# Side-chain replacements in a minibinder against a bacterial repeat protein

An aspartate, the last of three in a row, marks an acidic loop on the target, a bacterial tetratricopeptide repeat protein. The starting binder was a 63-residue minibinder with two helices. All structures and binding effects described here came from computation rather than measurement.

Target: MKEYQKAKVIFEKLLSEYPDRMRLLLCIAYCEVYLGNKEEAIYYLKKVEVGQDEKYYLTTDDIADYQVFEAYYVLGEYDLFLEECEKVILDYYFADWEHYYYTLWLKNKYEKFYECVSKYKDEILQNIEETKMDDDFSCEEEKQDYIKSYEEDLEKLITMSNKIQNENYKPIIKLELYPEYGCFLVDCIRHNF

Starting binder: GLLERFERRLQRLEYAIYRAKRAIRENGGRATPAVAARLRQAILDFIEVSREALEAYERGEIQ

Predicted starting complex, target first:
């Protein structure tokens, strides 16, 4: 509690100097969530611009997007959670994300739930088939590693779907600030976990 | 052709990046050293393949 209050003060000061920094807005929102200030958390979360991928793909923005979605889920703001996910759901693979599927089910969005499960299942099966026919791998072991990974994704999707429908499964999310994308590229010791 | 080969290589690397980022999400926003290394390498490989594709384009080998 006291650490989040101190961190919030620092982030607010930084935000006054850098008012357009989405990361700072997200950091303050997370502090507000942990402090129990739901309305304040939502205020900052709404300022984070989800889906800012005009900079060509490999940005930290998709990690920030997930953190916005996770925060809304943890706050119990399921309508906002779904609204924000829908802005980018077709551009990302987090359609296999358990709390998204759970929230669809919780909000009686059954048609959308089955549509998303079916769509993602078909995409995985297509990727497996295309990978099996692809002759541009460095070795057979690499090819089989990709196929195995897709097969694991398929099993995970089917299992998750079944648990949500039949086992009263509610995913639990623990909010953590994710490393920035640039930190991974430069092997930043301050942000590596 | 050559362009399709680059596209498939980049697609595989995008999937590798996705898997690493998902592992971070599923671990409460934390990257283990192994996951961080995989993510870093996949991003670097993507950049290198992208550079190779650009050079092929500049040489007129793809359109």
């Amino acid at each position: 509690m006291k650490e989040y209050q101190k961190a919030k003060v620092i982030f607010e000061k930084l935000l006054s100097e850098y008012p357009d920094r989405m990361r700072l807005l997200l950091c303050i929102a997370y502090c507000e969530v942990y402090l129990g200030n739901k309305e304040e958390a939502i205020y900052y979360l709404k300022k984070v611009e989800v889906g800012q991928d005009e900079k060509y793909y490999l940005t930290t923005d998709d990690i920030a997007d997930y953190q916005v979605f996770e925060a809304y889920y943890v706050l119990g703001e399921y309508d906002l959670f779904l609204e924000e996910c829908e802005k980018v759901i077709l551009d990302y693979y987090f359609a296999d994300w358990e709390h998204y599927y759970y929230t669809l089910w919780l909000k009686n969005k059954y048609e959308k739930f089955y549509e998303c499960v079916s769509k993602y299942k078909d995409e995985i099966l297509q990727n497996i088939e295309e990978t099996k026919m692809d002759d541009d791998f460095s070795c057979e072991e690499e090819k089989q590693d990709y196929i195995k990974s897709y097969e694991e994704d398929l099993e995970k999707l089917i299992t998750m779907s079944n648990k949500i429908q039949n086992e009263n499964y509610k995913p639990i999310i623990k909010l953590e600030l994710y490393p920035e994308y640039g930190c991974f590229l430069v092997d930043c010791i301050r942000h590596n976990f | 052709g050559l362009l399709e080969r680059f596209e498939r290589r980049l697609q595989r690397l995008e999937y590798a990046i996705y898997r690493a980022k998902r592992a971070i999400r599923e671990n409460g926003g934390r990257a283990t050293p192994a996951v961080a290394a995989r993510l870093r390498q996949a991003i670097l490989d993507f950049i290198e393949v992208s550079r190779e594709a650009l050079e092929a384009y500049e040489r007129g080998e793809i359109q």

That aspartate, target D136, met binder R5 and R12. Farther along helix 1, binder Y15 lay against target Y146, S149 and Y150, while helix 2 reached target F184 and L185. Each design was made from, and compared with, the best so far, called the baseline. Replacements always refer to the binder.

## Design 1: R22Q and R30A

R22, in helix 1, formed salt bridges with target D96 and D153, while R30, in the loop, grazed target E176. The paired replacements reduced predicted affinity. The binder shifted, Q22 only brushed target A95, and A30 had no steady partner. Removing positive charge beside acidic residues probably hurt, though neither replacement was isolated.

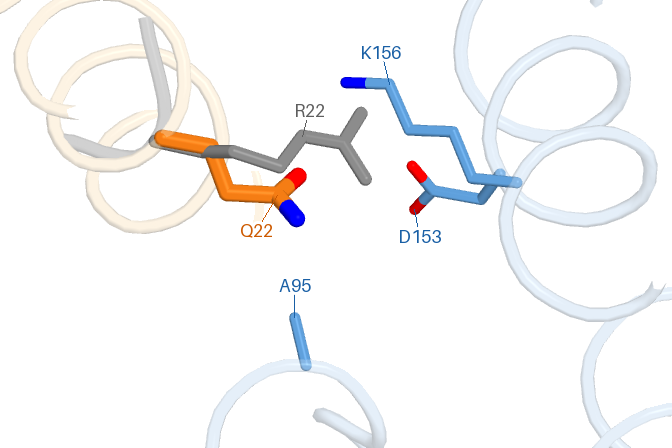
R22Q near target A95, D153 and K156, with the old binder overlaid on the new pose (old side chain gray, new orange, target blue). Here and below, any dashes link polar atoms that lie close in one sampled model; some don't hold up in repeat predictions, and the text doesn't count them.

## Design 2: Y15L, R25I and E26P

In helix 1, Y15 combined its packing with hydrogen bonds to target D153 and the S149 backbone. R25 lay against target Y66 and Y178, and E26 paired with target K156. With these replacements, the binder appeared to bind far less tightly in the prediction. No reliable pose emerged. Leucine lacks tyrosine's hydroxyl and proline disrupts helices, so several causes were plausible.

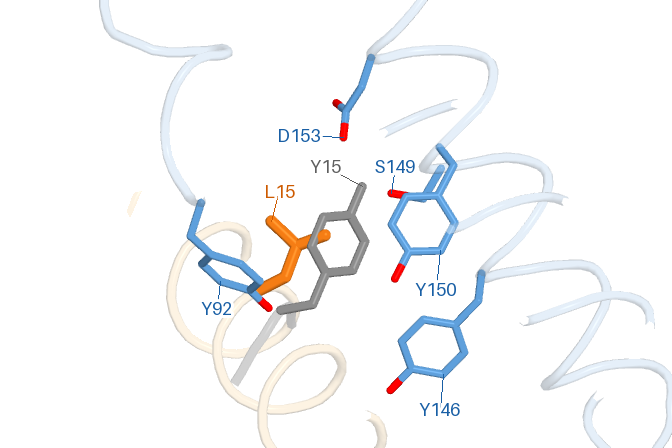
Y15L with target Y146, S149, Y150 and D153.

## Design 3: Y18W and F46Y

Y18, in helix 1, rested on target Y93 and hydrogen-bonded to its backbone and to D96. F46, in helix 2, had no steady contact. The computed result was tighter binding. In a shifted pose, W18 packed against target Y92 and D96, and Y46 reached target F193. The larger aromatic side chains may have covered more surface. Both entered the baseline.

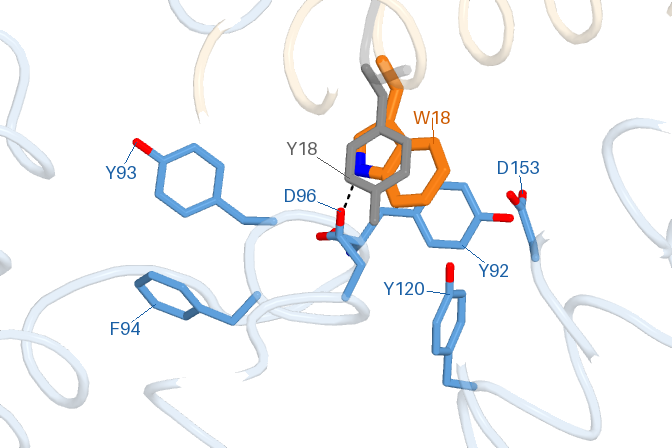
Y18W with target Y92, Y93, F94 and D96.

## Design 4: R9N and R19S

Both arginines sat in helix 1, R9 pairing with target D136 and R19 with target E152 and D153. Placed in the baseline, the replacements seemed highly unfavorable to predicted binding. The binder found no convincing placement, perhaps because short, neutral side chains could not sustain salt bridges at either acidic patch.

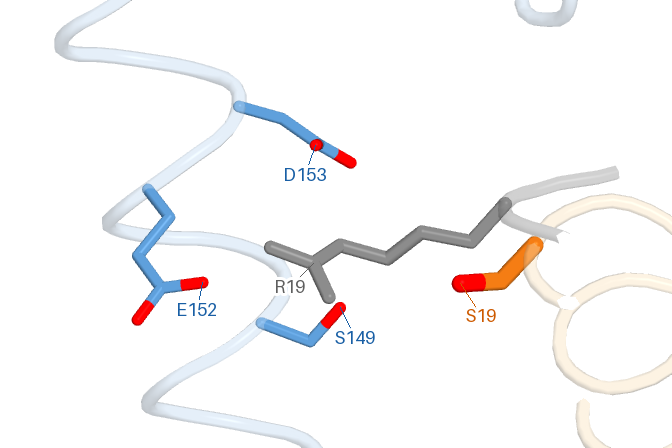
R19S with target S149, E152 and D153.

## Design 5: R9E, R22K and R30L

R9 paired with target D136, R22 with target D96 and D153, and R30 leaned on target E180. Under these replacements, the modelled interface became much weaker. The pose was too uncertain to assign contacts. Glutamate facing an aspartate was a likely source of repulsion, and the milder change to lysine could not be judged separately.

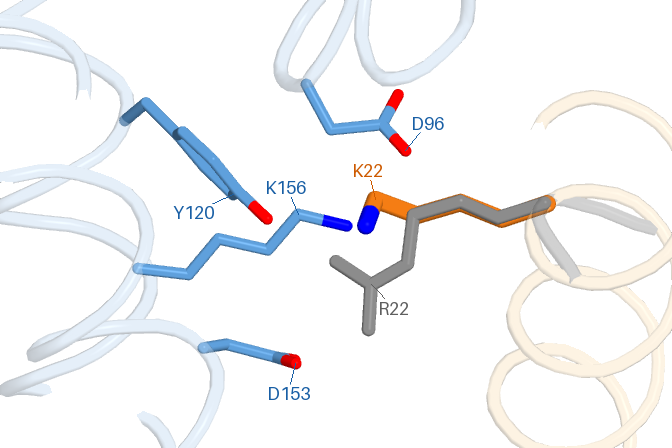
R22K, overlaid on the earlier pose, with target D96, D153 and K156.

## Design 6: R8I and K21V

In helix 1, R8 formed a salt bridge with target D134, whereas K21 had no lasting partner. The replacements sharply reduced predicted affinity. No dependable pose remained. Losing the charge pair may have mattered, as may adding beta-branched residues, which suit helices less well.

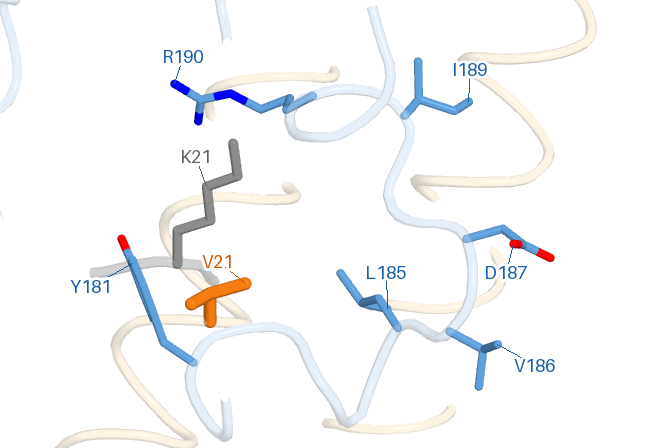
K21V with target Y181, L185 and V186.

## Design 7: Y46M

Y46 packed against target F193. With Y46M, the binder appeared to bind about as tightly in the model. The pose moved, M46 made no steady contact, and binder I43 left target L185. The ring at 46 therefore seemed dispensable, hinting that W18 had mattered more in design 3. The baseline kept Y46.

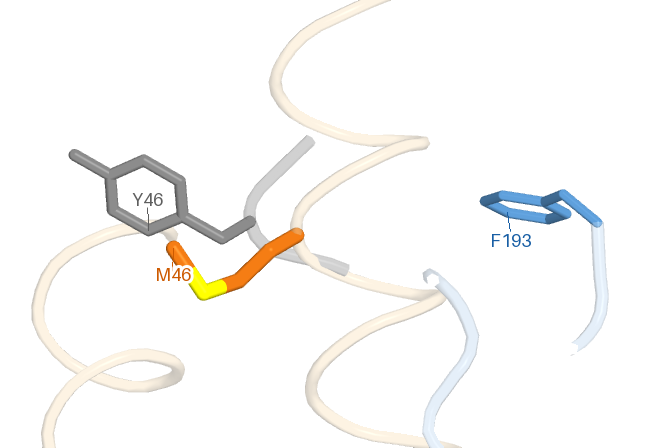
Y46M with target F193.

## Design 8: Q11H

Q11, in helix 1, by now only skimmed target N127. The calculation gave tighter binding for Q11H. Histidine hydrogen-bonded to N127, although binder R22 lost its salt bridge to target D96. The rigid ring may have positioned a polar group better than flexible glutamine did. H11 was carried forward.

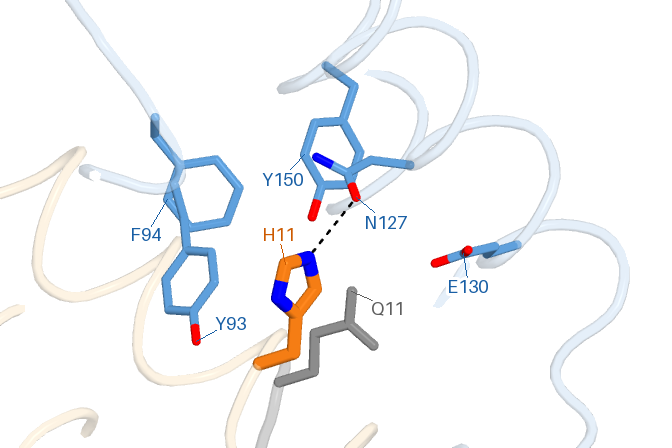
Q11H with target F94, N127, E130 and Y150.

## Design 9: R5N, E26N and R30G

Each old residue made a salt bridge: R5 to target D135, E26 to target K156 and R30 to target E176. In this baseline, the replacements seemed very unfavorable to computed binding. N5 hydrogen-bonded to target D136, but N26 and G30 lacked steady partners. The binder shifted and its R9 and R19 also lost salt bridges, suggesting that the charge pairs had helped hold it in register.

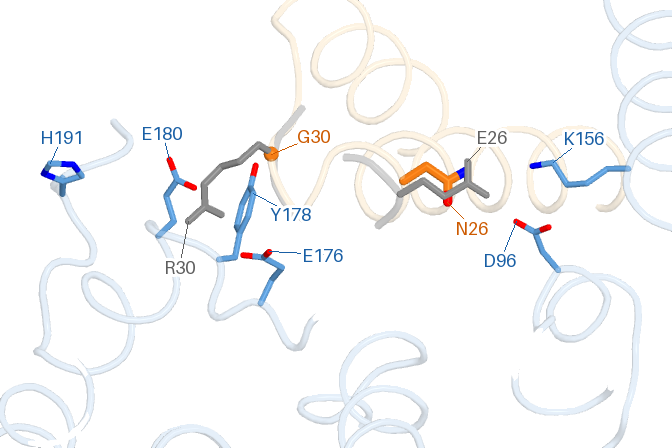
R30G and E26N with target K156, E176, Y178 and E180.

## Design 10: R30Q

R30 paired with target E176 and lay against E180. Under R30Q, the predicted interface became weaker. Q30 found no steady contact, and in the altered pose binder H11 and Y15 lost hydrogen bonds. This lone replacement suggested that polarity was not enough here, and that arginine's charge or reach mattered.

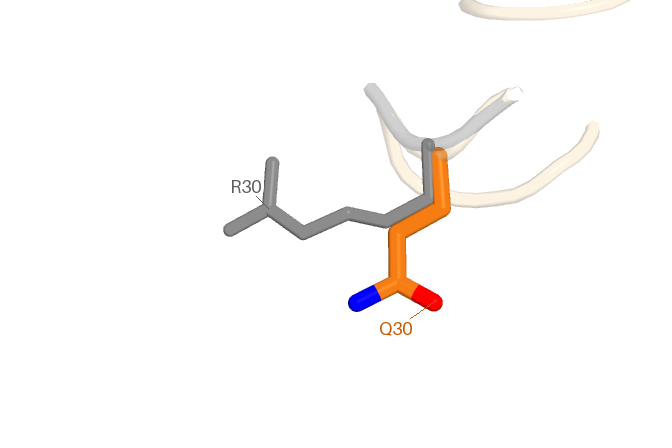
R30Q, with the old binder overlaid on the new pose and no target residue near enough to draw.

## Design 11: K21R, A36I and L39I

K21 now rested on target Y181. In helix 2, A36 had no steady contact and L39 grazed target F184. The replacements lowered modelled affinity. Yet R21 kept Y181, I39 packed against F184 and I36 reached target F193. The binder moved and its H11 lost the bond to target N127, but the contacts did not clearly explain the decline.

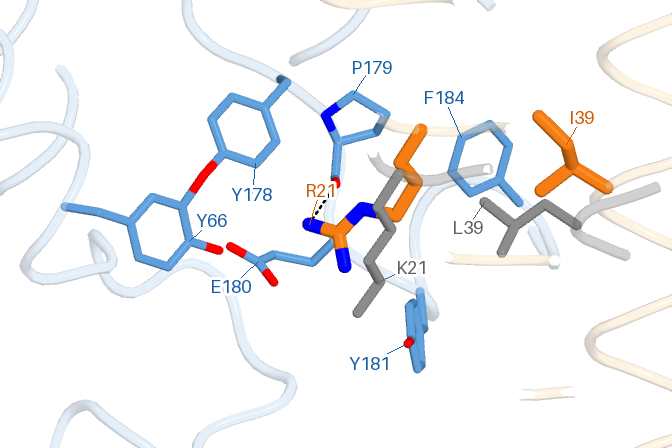
K21R and L39I with target Y178, Y181 and F184.

## Design 12: R9Y

R9 made a salt bridge with target D136. With R9Y, the binder was predicted to bind less tightly. Y9 had no steady partner, and binder R19 traded target E152 and D153 for D145. Consistent with the earlier asparagine and glutamate designs, this position seemed to need a positive charge.

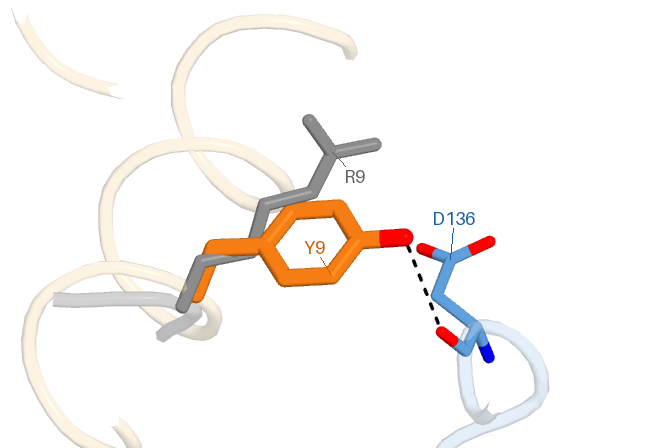
R9Y with target D136.

## Design 13: A16L, A34E and E52Q

A16, in helix 1, scarcely reached target Y146, and A34 and E52, in helix 2, had no steady contacts. Tighter binding was computed for this combination. L16 packed against Y146, while E34 and Q52 stayed out of the interface. Binder R30 gained a salt bridge to target E180, although H11 lost its hydrogen bond. Leucine filling space beside the aromatic ring was a plausible but unisolated cause. All three joined the baseline.

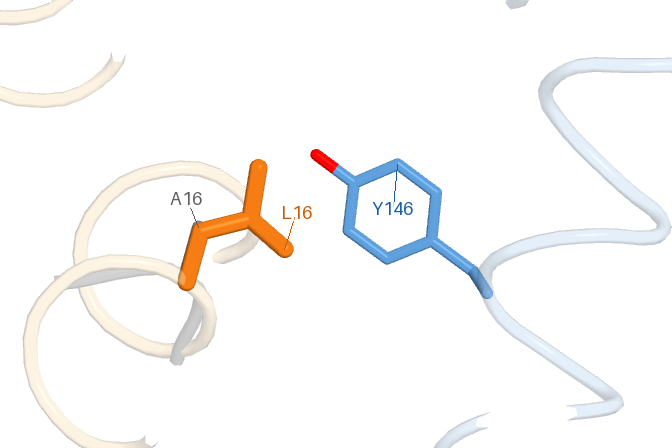
A16L with target Y146.

## Design 14: R30P

R30 now paired with both target E176 and E180. Placed in the baseline, R30P seemed unfavorable to predicted binding. Proline made no steady contact, and the backbone hydrogen bonds from binder G29 and A31 to E180 disappeared. It probably reshaped the loop as well as removing the charge.

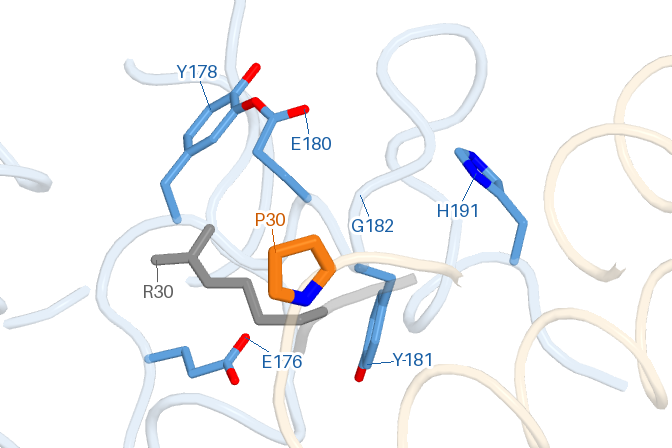
R30P with target E176, Y178, E180 and Y181.

## Design 15: R9N, A36I and L39Y

R9 paired with target D136, A36 touched target F184, and L39 packed against target Y181 and F184. Under these replacements, the computed interface became far weaker. In a displaced pose, N9 just brushed D136, I36 grazed target L185 and V186, and Y39 had no steady partner. Bulkier residues may have crowded the hydrophobic patch, compounding the lost charge.

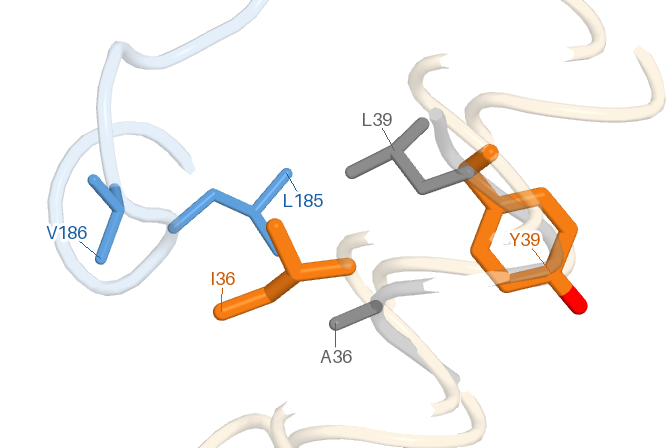
L39Y and A36I with target L185 and V186, the old binder overlaid on the new pose.

## Design 16: Y15H, G29M and R40K

Y15 retained its starting contacts, G29 in the loop shared a backbone hydrogen bond with target E180, and R40 in helix 2 lay across target F184 and L185. The replacements greatly reduced predicted affinity. H15 hydrogen-bonded to target S149 and packed against Y150 but no longer reached Y146 or D153. M29 met target Y66, while K40 lacked a steady contact and binder L39 and I43 lost packing. Several regions loosened together, so no single cause stood out.

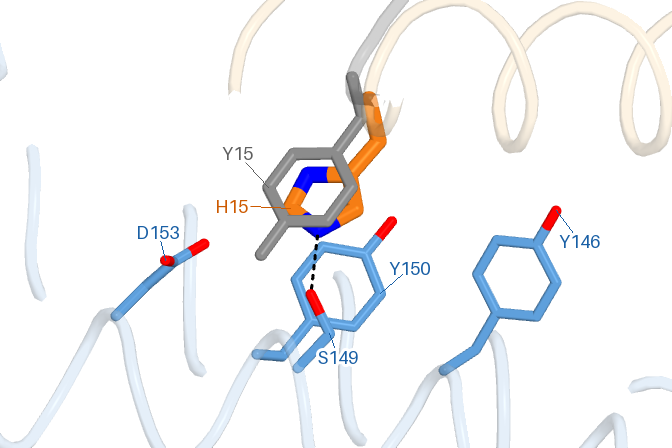
Y15H with target Y146, S149, Y150 and D153.

## What the predictions favored

Design 13 was the best overall, with a confidently modelled interface and far stronger predicted binding than the start. It carried Q11H, A16L, Y18W, A34E, F46Y and E52Q.

Final binder: GLLERFERRLHRLEYLIWRAKRAIRENGGRATPEVAARLRQAILDYIEVSRQALEAYERGEIQ

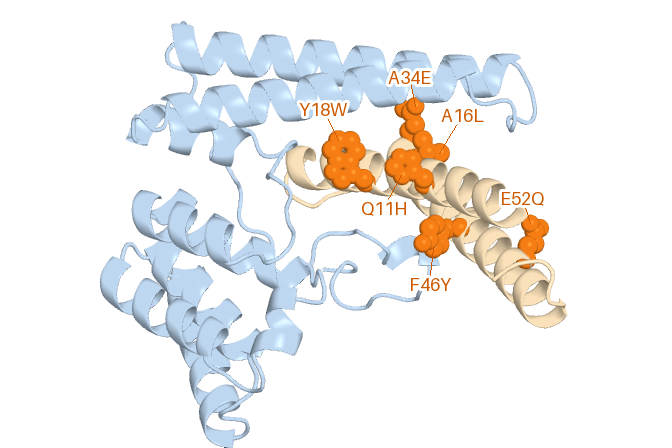
The final complex, with the target pale blue, the binder pale orange and side chains differing from the start as orange spheres.

Above all, the predictions favored arginines facing the target's acidic patches. Binder R5, R8, R9 and R12 met target D134 to D136, R19 and R22 met E152 or D153, R25 met D96, and R30 met E176 and E180. The evidence was clearest for R9 and R30, each of which was replaced alone.

Between these charges, the favored binder had Y15 for packing and hydrogen bonding, L16 against target Y146 and W18 against target D96. Histidine was preferred to glutamine at 11, though its hydrogen bond did not persist. On helix 2, binder A36, L39, R40 and I43 covered the patch formed by target Y181, F184 and L185, while position 46 tolerated methionine.

The changes to avoid were neutralizing or reversing the interface arginines and putting proline at 30. On the less certain evidence of combined replacements, the predictions also disfavored shrinking Y15, enlarging G29 or A36, and replacing L39.